Side-chain changes in a nanobody against mannose-1-phosphate guanylyltransferase

The target is mannose-1-phosphate guanylyltransferase from the Patescibacteria group: MSGLSHRYHEDRPWGSFDRFTENEPSEVKFLNVEAGKRFSLQRHSKRSEFWKTIKGSGVAEVDGVEYPMEIDSEVIIPLGSTHRLTGGPQGITVLEIALGEFDENDIERLEDDFGRVAEQTHE

The starting binder is this nanobody, numbered sequentially rather than by an antibody scheme: QLQLVESGGGLVQAGGSLRLSCTASGSTRSMGWFRQGPGKEREFVAYIFVRSGIIYYADSVKGRFTISRDNAKNTLYLQMNSLKSEDTAVYYCAANALNGPNGLVWGKGTRVTVSS

Computed backbone of the complex, before any changes:
Amino acid sequence: MSGLSHRYHEDRPWGSFDRFTENEPSEVKFLNVEAGKRFSLQRHSKRSEFWKTIKGSGVAEVDGVEYPMEIDSEVIIPLGSTHRLTGGPQGITVLEIALGEFDENDIERLEDDFGRVAEQTHE
Amino acid sequence: QLQLVESGGGLVQAGGSLRLSCTASGSTRSMGWFRQGPGKEREFVAYIFVRSGIIYYADSVKGRFTISRDNAKNTLYLQMNSLKSEDTAVYYCAANALNGPNGLVWGKGTRVTVSS
């Protein structure tokens, strides 16, 4: 309900692993945001997202609240939640795991610094 | 267009303190300090997001430098304590304008020299 439902950690004789998904439709990508830049404020109803910061720093806005994003910071974006990622002073790279269905027509842009509010494109 | 004016640079002995100021001509979403030492690339020092108060520091200055803001004066500060010769640099204010181009706007810089 609150994110990656199949998330799992296991210790092994050689170390450990952290599983994020298991046999579920998903899209995995890096989101790279330059210093001081930000995505459109958007929401979508058919997919939820998980963001983990792998480089840099910034802020994630989820439902109007800003959360710090520095290396290893994680945030869950539930279905229908508004969200935006802003690059900090050195930019930010997050690993995004999206669960559910990607549909360009499902994206609602609420604010966009690049003039794309009427467009329905993936960020 | 957003303008940033730094002040407070100067010569200080190692172990000493300085306070830098940066006054912005308009509202900002975030502000911070960068520096460029002799023969080095510009590097981030400290950064603050205005709405949330979220702050980031470079590892090299954590515990010694404190970033702060006076919202009424639209002024950013950097309190620099326990200064080292490696802190010698031109210090730049940078900000993301609330109403303006996406990305960072830069001040002209203020020079800090730390003598041994």

Every structure here is predicted, and every effect on binding is computed from the modelled interface rather than measured.

Problem. What does Pro101→Ser, in the binder's CDR3 loop, do to the starting design?

Solution. It is expected to enhance affinity greatly, and this design becomes the current lead. Proline has no consistent contact with the target, whereas serine rests against Asp113 in a target loop. Elsewhere, binder Ile54 loses touch with target Val59. Removing the proline ring may let CDR3 settle closer, with a small polar side chain that suits an acidic neighbour.

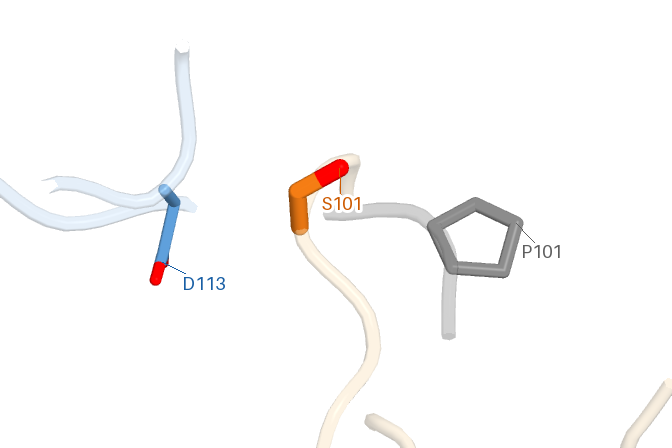
Pro101→Ser beside target Asp113, with the old side chain in gray, the new one in orange and the target in blue. These views use one predicted model apiece and draw its polar contacts as dashes; the discussion ignores those that don't recur across predictions.

Problem. How does the current lead respond to Asn96→Gln, near the beginning of CDR3?

Solution. A large reduction in affinity is expected, so the change is dropped. Binder Asn96 sits against target Gly36 and hydrogen-bonds to its backbone. With glutamine, the nanobody cannot be placed reliably on the target. The longer side chain may carry the amide past its partner, but there is no dependable structure to confirm this.

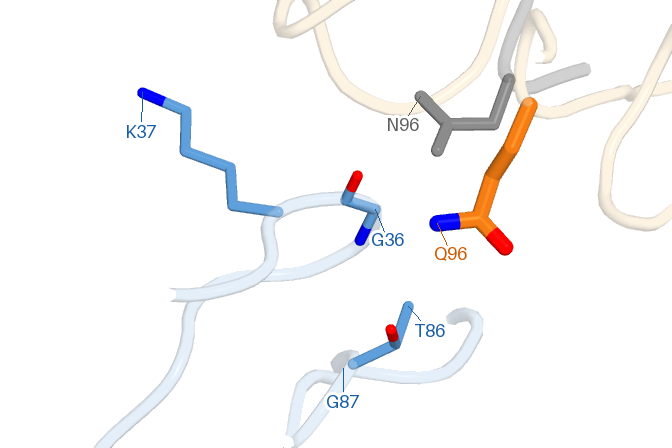
Asn96→Gln with target Gly36, Lys37, Thr86 and Gly87.

Problem. What follows from Ile54→Tyr in the binder's CDR2?

Solution. This is expected to reduce affinity sharply, and isoleucine stays. Ile54 lies along a target strand, touching Glu66, Tyr67 and Pro68. Tyrosine still reaches Tyr67 and Pro68 but loses Glu66. A compact, branched side chain probably fits this surface more closely than a long, flat ring does.

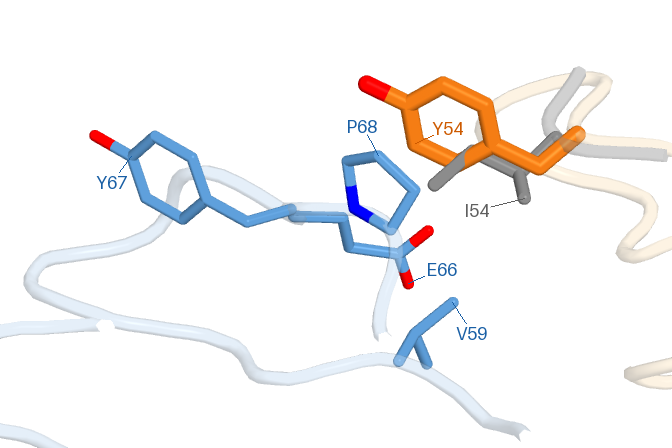
Ile54→Tyr with target Val59, Glu66, Tyr67 and Pro68.

Problem. Tyr47→Lys puts a charge in the binder's framework, just before CDR2. How does the design fare?

Solution. Its expected affinity is greatly reduced, and the current lead stands. Tyr47 leans on target Pro89, a common pairing of aromatic and proline rings. The lysine design yields no trustworthy binding arrangement. A flexible, charged chain is plausibly a poor substitute in this nonpolar contact.

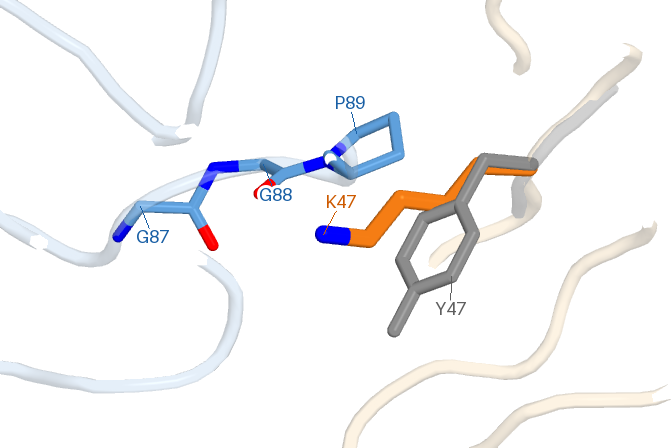
Tyr47→Lys, laid onto the earlier design's pose, with target Gly87, Gly88 and Pro89.

Problem. What happens when CDR3 receives Leu98→Gln and Gly100→Ile together?

Solution. The pair is expected to reduce affinity substantially, and neither change is kept. In the current lead, binder Leu98 only grazes target Arg38, and binder Gly100 hardly reaches target Asp113. After the changes, the modelled complex is too uncertain to interpret. Glycine may allow a loop shape that isoleucine resists, but the effects of the two changes cannot be separated.

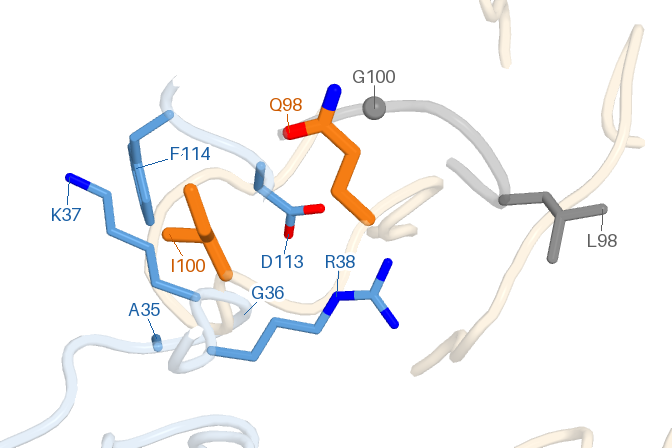
Leu98→Gln and Gly100→Ile, laid onto the earlier design's pose, with target Ala35 to Arg38, Asp113 and Phe114.

Problem. Asn96→Met and Leu104→Tyr alter opposite ends of CDR3. What is their joint effect?

Solution. They are expected to enhance affinity, and both enter the current lead. Met96 stays against target Gly36 but lacks asparagine's hydrogen bond to its backbone. Tyr104 now bonds to that backbone and lies against target Ala35 and Gly36, which leucine only brushed. Binder Arg29 also gains a hydrogen bond to the Gly36 backbone, and binder Ile54 regains target Val59. The target loop appears more fully engaged, though the credit belongs to the pair.

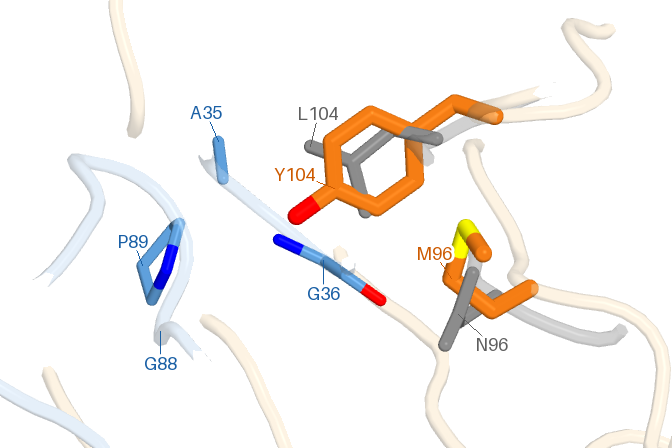
Asn96→Met and Leu104→Tyr with target Ala35, Gly36, Gly88 and Pro89.

Problem. Where does Ser52→Lys, in CDR2, leave the design?

Solution. It is expected to reduce affinity greatly, so serine remains. Ser52 hydrogen-bonds to target Glu66 through its side chain and backbone. Lysine still touches Glu66, but loses that bonding and forms no salt bridge despite its opposite charge. Binder Asn102 gains target Phe114, while binder Arg29, Ile54 and Ser101 lose their links to target Gly36, Tyr67 and Asp113, respectively. A short, well-placed hydroxyl seems to matter more here than charge.

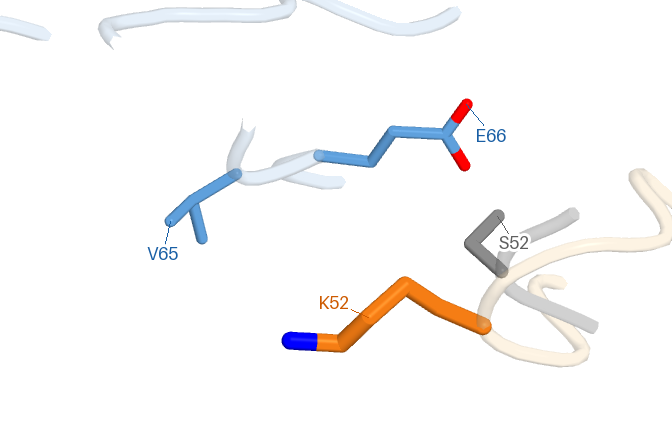
Ser52→Lys beside target Val65 and Glu66.

Problem. Arg29→Phe trades a charge for an aromatic ring in CDR1. What is the result?

Solution. Enhanced affinity is expected, making this design the current lead. Arginine bonds to the backbone of target Gly36 and forms a salt bridge with Asp113, but it also sits near the target's positively charged Arg38. Phenylalanine rests on target Thr86 instead. Binder Met96 now reaches target Arg38 and Thr86, and binder Ser101 swaps its packing against Asp113 for a hydrogen bond from its own backbone. Binder Phe49 loses target Gly88. Relief of charge repulsion and the new packing probably outweigh what is given up.

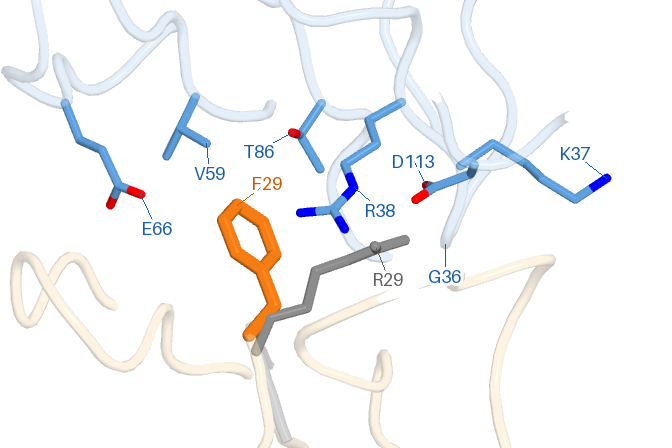
Arg29→Phe with target residues including Gly36, Arg38, Thr86 and Asp113.

Problem. How does Ile54→Met, an exchange of hydrophobic residues in CDR2, compare with the current lead?

Solution. Expected affinity falls steeply, and the change is set aside. Isoleucine spans target Val59, Glu66, Tyr67 and Pro68, whereas methionine retains only Pro68. Binder Arg51 also loses its salt bridge to target Glu61, and binder Tyr56 loses target Gly58 and its bond to the Met69 backbone. Together with the tyrosine result, this suggests that the site depends on isoleucine's shape as well as its hydrophobicity.

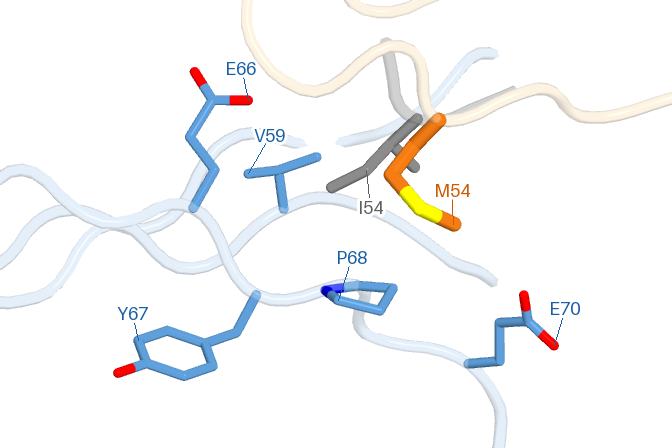
Ile54→Met with target Val59, Glu66, Tyr67, Pro68 and Glu70.

Problem. What comes of combining Tyr56→Leu, at the end of CDR2, with Tyr104→Thr in CDR3?

Solution. The combination is expected to reduce affinity greatly, so both tyrosines stay. Tyr56 lies against target Ser57, Gly58 and Glu70 and hydrogen-bonds to the backbones of Gly58 and Met69. Leucine keeps only Glu70. Thr104 merely skims target Ala35 and Gly36, and the bonds from binder positions 103 and 104 to the Gly36 backbone disappear. New packing by binder Phe29, Phe49 and Ser101 does not compensate. Each tyrosine offers a broad ring and a far-reaching hydroxyl, but which loss costs more is unresolved.

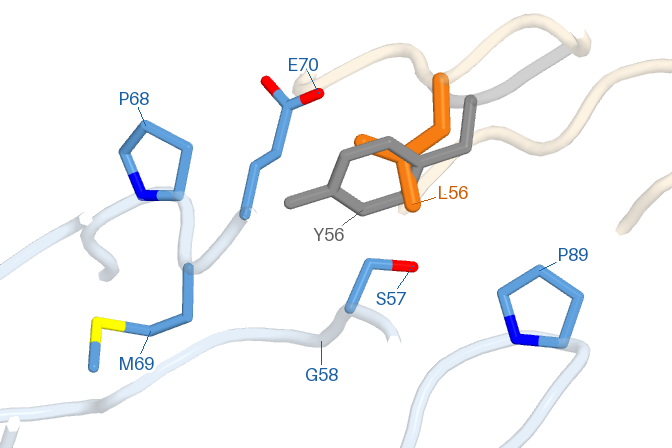
Tyr56→Leu with target Ser57, Gly58, Pro68, Met69, Glu70 and Pro89.

Problem. What does Phe49→Leu do at the beginning of CDR2?

Solution. It is expected to reduce affinity by a wide margin and is not carried forward. Either side chain touches target Val59, so the direct contact does not explain the result. Elsewhere, binder Ile54 loses target Val59 and Tyr67, and binder Phe44 loses target Gln90. Binder Ser101 gains a bond to the target's Gly36 backbone, and binder Tyr104 reaches Pro89. Leucine's particular shape may shift the surrounding interface unfavorably.

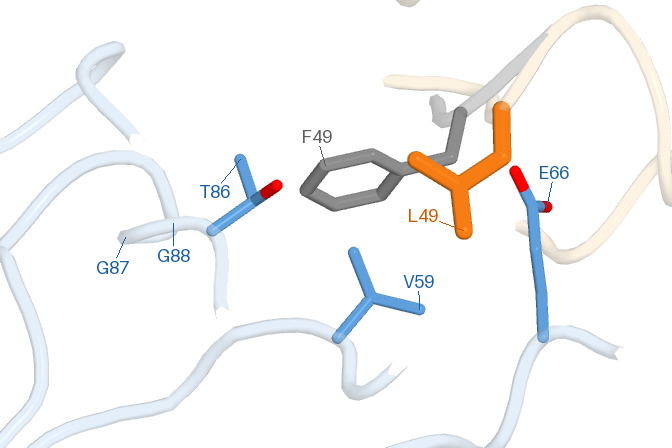
Phe49→Leu with target Val59, Glu66 and Thr86 to Gly88.

Problem. Leu98→Asp adds a negative charge to CDR3. What effect does it have?

Solution. Affinity is expected to stay about the same, and the current lead keeps leucine. In either design, binder position 98 hydrogen-bonds to target Arg38 through its own backbone, and aspartate adds no salt bridge. Because the contact uses main-chain atoms, it is probably indifferent to this swap.

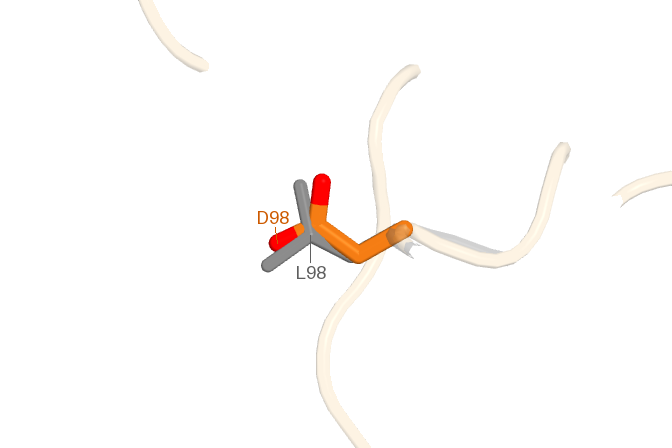
Leu98→Asp, with no target residue close enough to be drawn.

Problem. Arg51→Asn removes a positive charge from CDR2. How does this design compare?

Solution. Little change in affinity is expected, and arginine is retained. Arg51 forms salt bridges with target Glu61 and Glu66 and bonds to the Gly64 backbone, while asparagine makes only glancing contact with Glu66. The contacts do not account for the even result. One possibility is that these salt bridges repay little more than the cost of shedding water and immobilizing a long side chain.

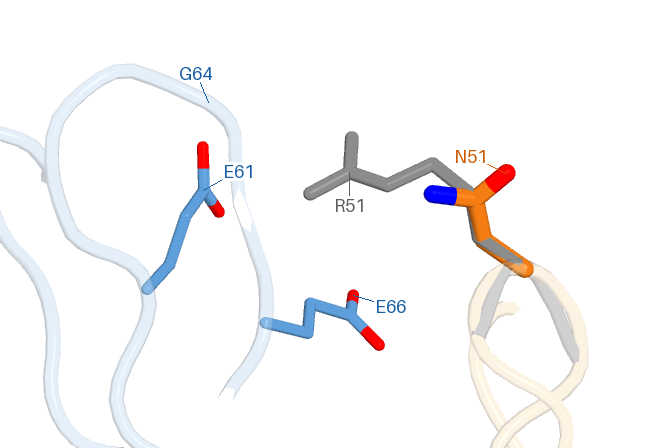
Arg51→Asn with target Glu61, Gly64 and Glu66.

Problem. What if CDR3 takes Met96→Asn, restoring the starting residue, along with Ser101→Val?

Solution. This is expected to reduce affinity, so the current lead holds. Methionine touches target Gly36, Lys37, Arg38 and Thr86. Asparagine recovers its hydrogen bond to the Gly36 backbone but reaches none of the others. Val101 loses the backbone bond to target Asp113 and finds no stable partner. Binder Gly103 also loses its bond to Gly36, although binder Ser52 gains a backbone bond to target Glu66. Either change could be responsible for the loss.

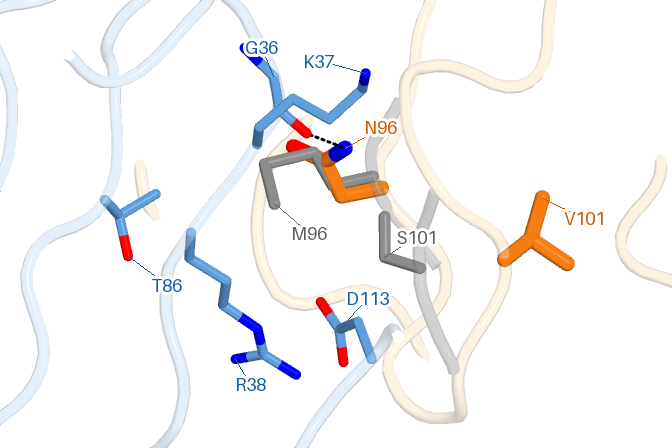
Met96→Asn and Ser101→Val with target Gly36, Lys37, Arg38, Thr86 and Asp113.

Problem. What is the effect of Phe49→Val in CDR2?

Solution. Expected affinity is essentially unchanged, and phenylalanine stays. Valine only brushes target Val59 and Glu66, and binder Tyr104 loses its bond to target Gly36. Gains elsewhere may offset this: binder Phe29 reaches Val59, binder Tyr47 reaches target Gly88, and the backbone of binder Ser52 bonds to Glu66. Since valine is tolerated where leucine is not, neither size nor aromaticity alone explains this position.

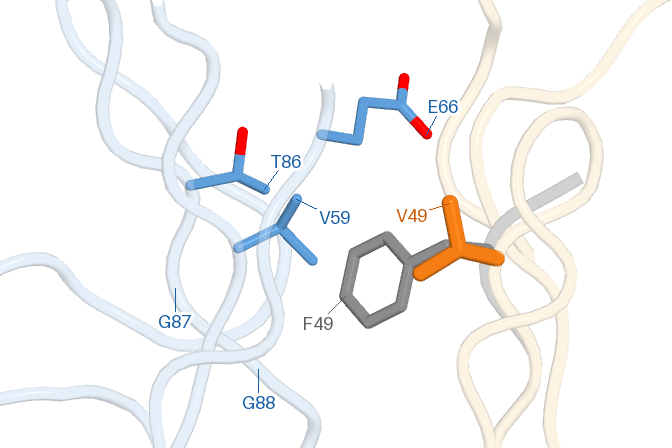
Phe49→Val with target Val59, Glu66 and Thr86 to Gly88.

Problem. How does Met96→Val fare as the only change in CDR3?

Solution. It is expected to reduce affinity and is not adopted. Valine keeps target Gly36 but loses Lys37, Arg38 and Thr86. The backbone bonds from binder Leu98 to target Arg38 and from binder Ser101 to target Asp113 also vanish. This design isolates position 96, and it suggests that methionine's long, flexible chain both bridges the target surface and helps position CDR3.

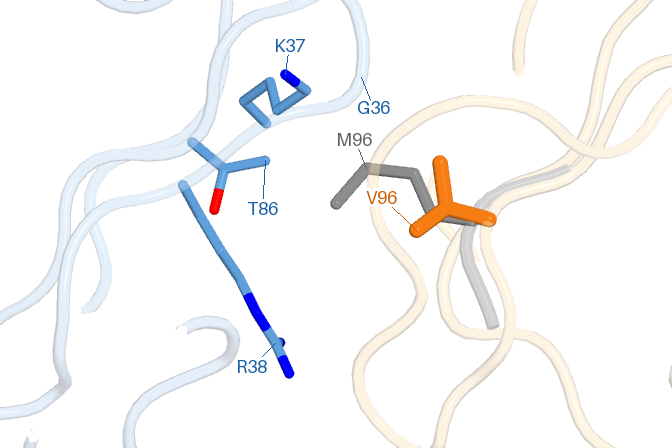
Met96→Val with target Gly36, Lys37, Arg38 and Thr86.

Problem. Ser52→Ile places a branched hydrophobic residue in CDR2. What follows?

Solution. Reduced affinity is expected, and serine is kept. Isoleucine touches target Glu66 and additionally Pro68, but its side chain cannot make serine's hydrogen bond to Glu66. Binder Arg51 loses its links to target Glu61 and Gly64, and binder Ile54 loses target Val59, while binder Phe29 and Phe49 gain packing. As with lysine, the likely cost is putting bulk where a small hydrogen-bond donor fits.

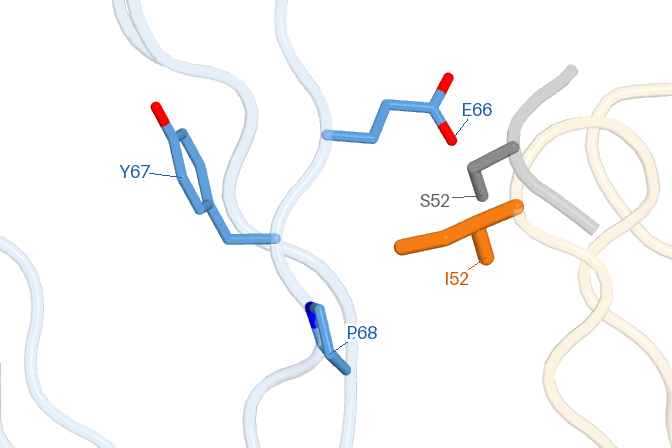
Ser52→Ile with target Glu66, Tyr67 and Pro68.

The best design overall carries Arg29→Phe, Asn96→Met, Pro101→Ser and Leu104→Tyr. Together these changes are expected to enhance affinity greatly over the start, and the interface is predicted with confidence.

Its sequence is: QLQLVESGGGLVQAGGSLRLSCTASGSTFSMGWFRQGPGKEREFVAYIFVRSGIIYYADSVKGRFTISRDNAKNTLYLQMNSLKSEDTAVYYCAAMALNGSNGYVWGKGTRVTVSS

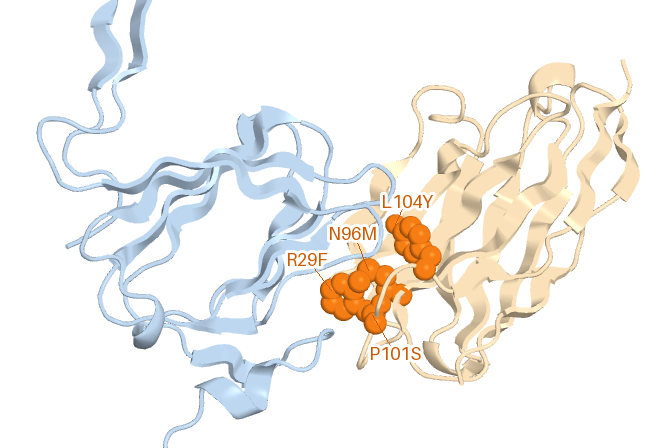
The whole final complex, with the target in pale blue, the binder in pale orange and the side chains that differ from the start as orange spheres.

Along the target's strands, the predictions favor a small hydrogen-bond donor, binder Ser52, facing target Glu66, and a branched hydrophobic residue, binder Ile54, across target Val59 and Glu66 to Pro68. Binder Tyr56 adds a ring and bonds to the target backbone, although it is changed only as part of a pair. Target Pro89 is met by the binder's aromatic Phe34, Phe44 and Tyr47, of which only Tyr47 is tested.

Around the target's Ala35 to Arg38 loop, Thr86 and Asp113, the predictions favor an uncharged ring at binder position 29, methionine's reach at 96 and serine over proline at 101. Binder Tyr104, also assessed only in pairs, supplies packing and a bond to the backbone of target Gly36. Binder positions 51 and 98 appear more forgiving, accepting asparagine and aspartate respectively.

In the binder, the predictions argue against lysine at 47, bulky residues at 52, tyrosine or methionine at 54, glutamine or valine at 96, and glutamine at 98 combined with isoleucine at 100. They also disfavor leucine at 49, though valine is tolerated there, and arginine at 29, where it sits close to the like charge of target Arg38.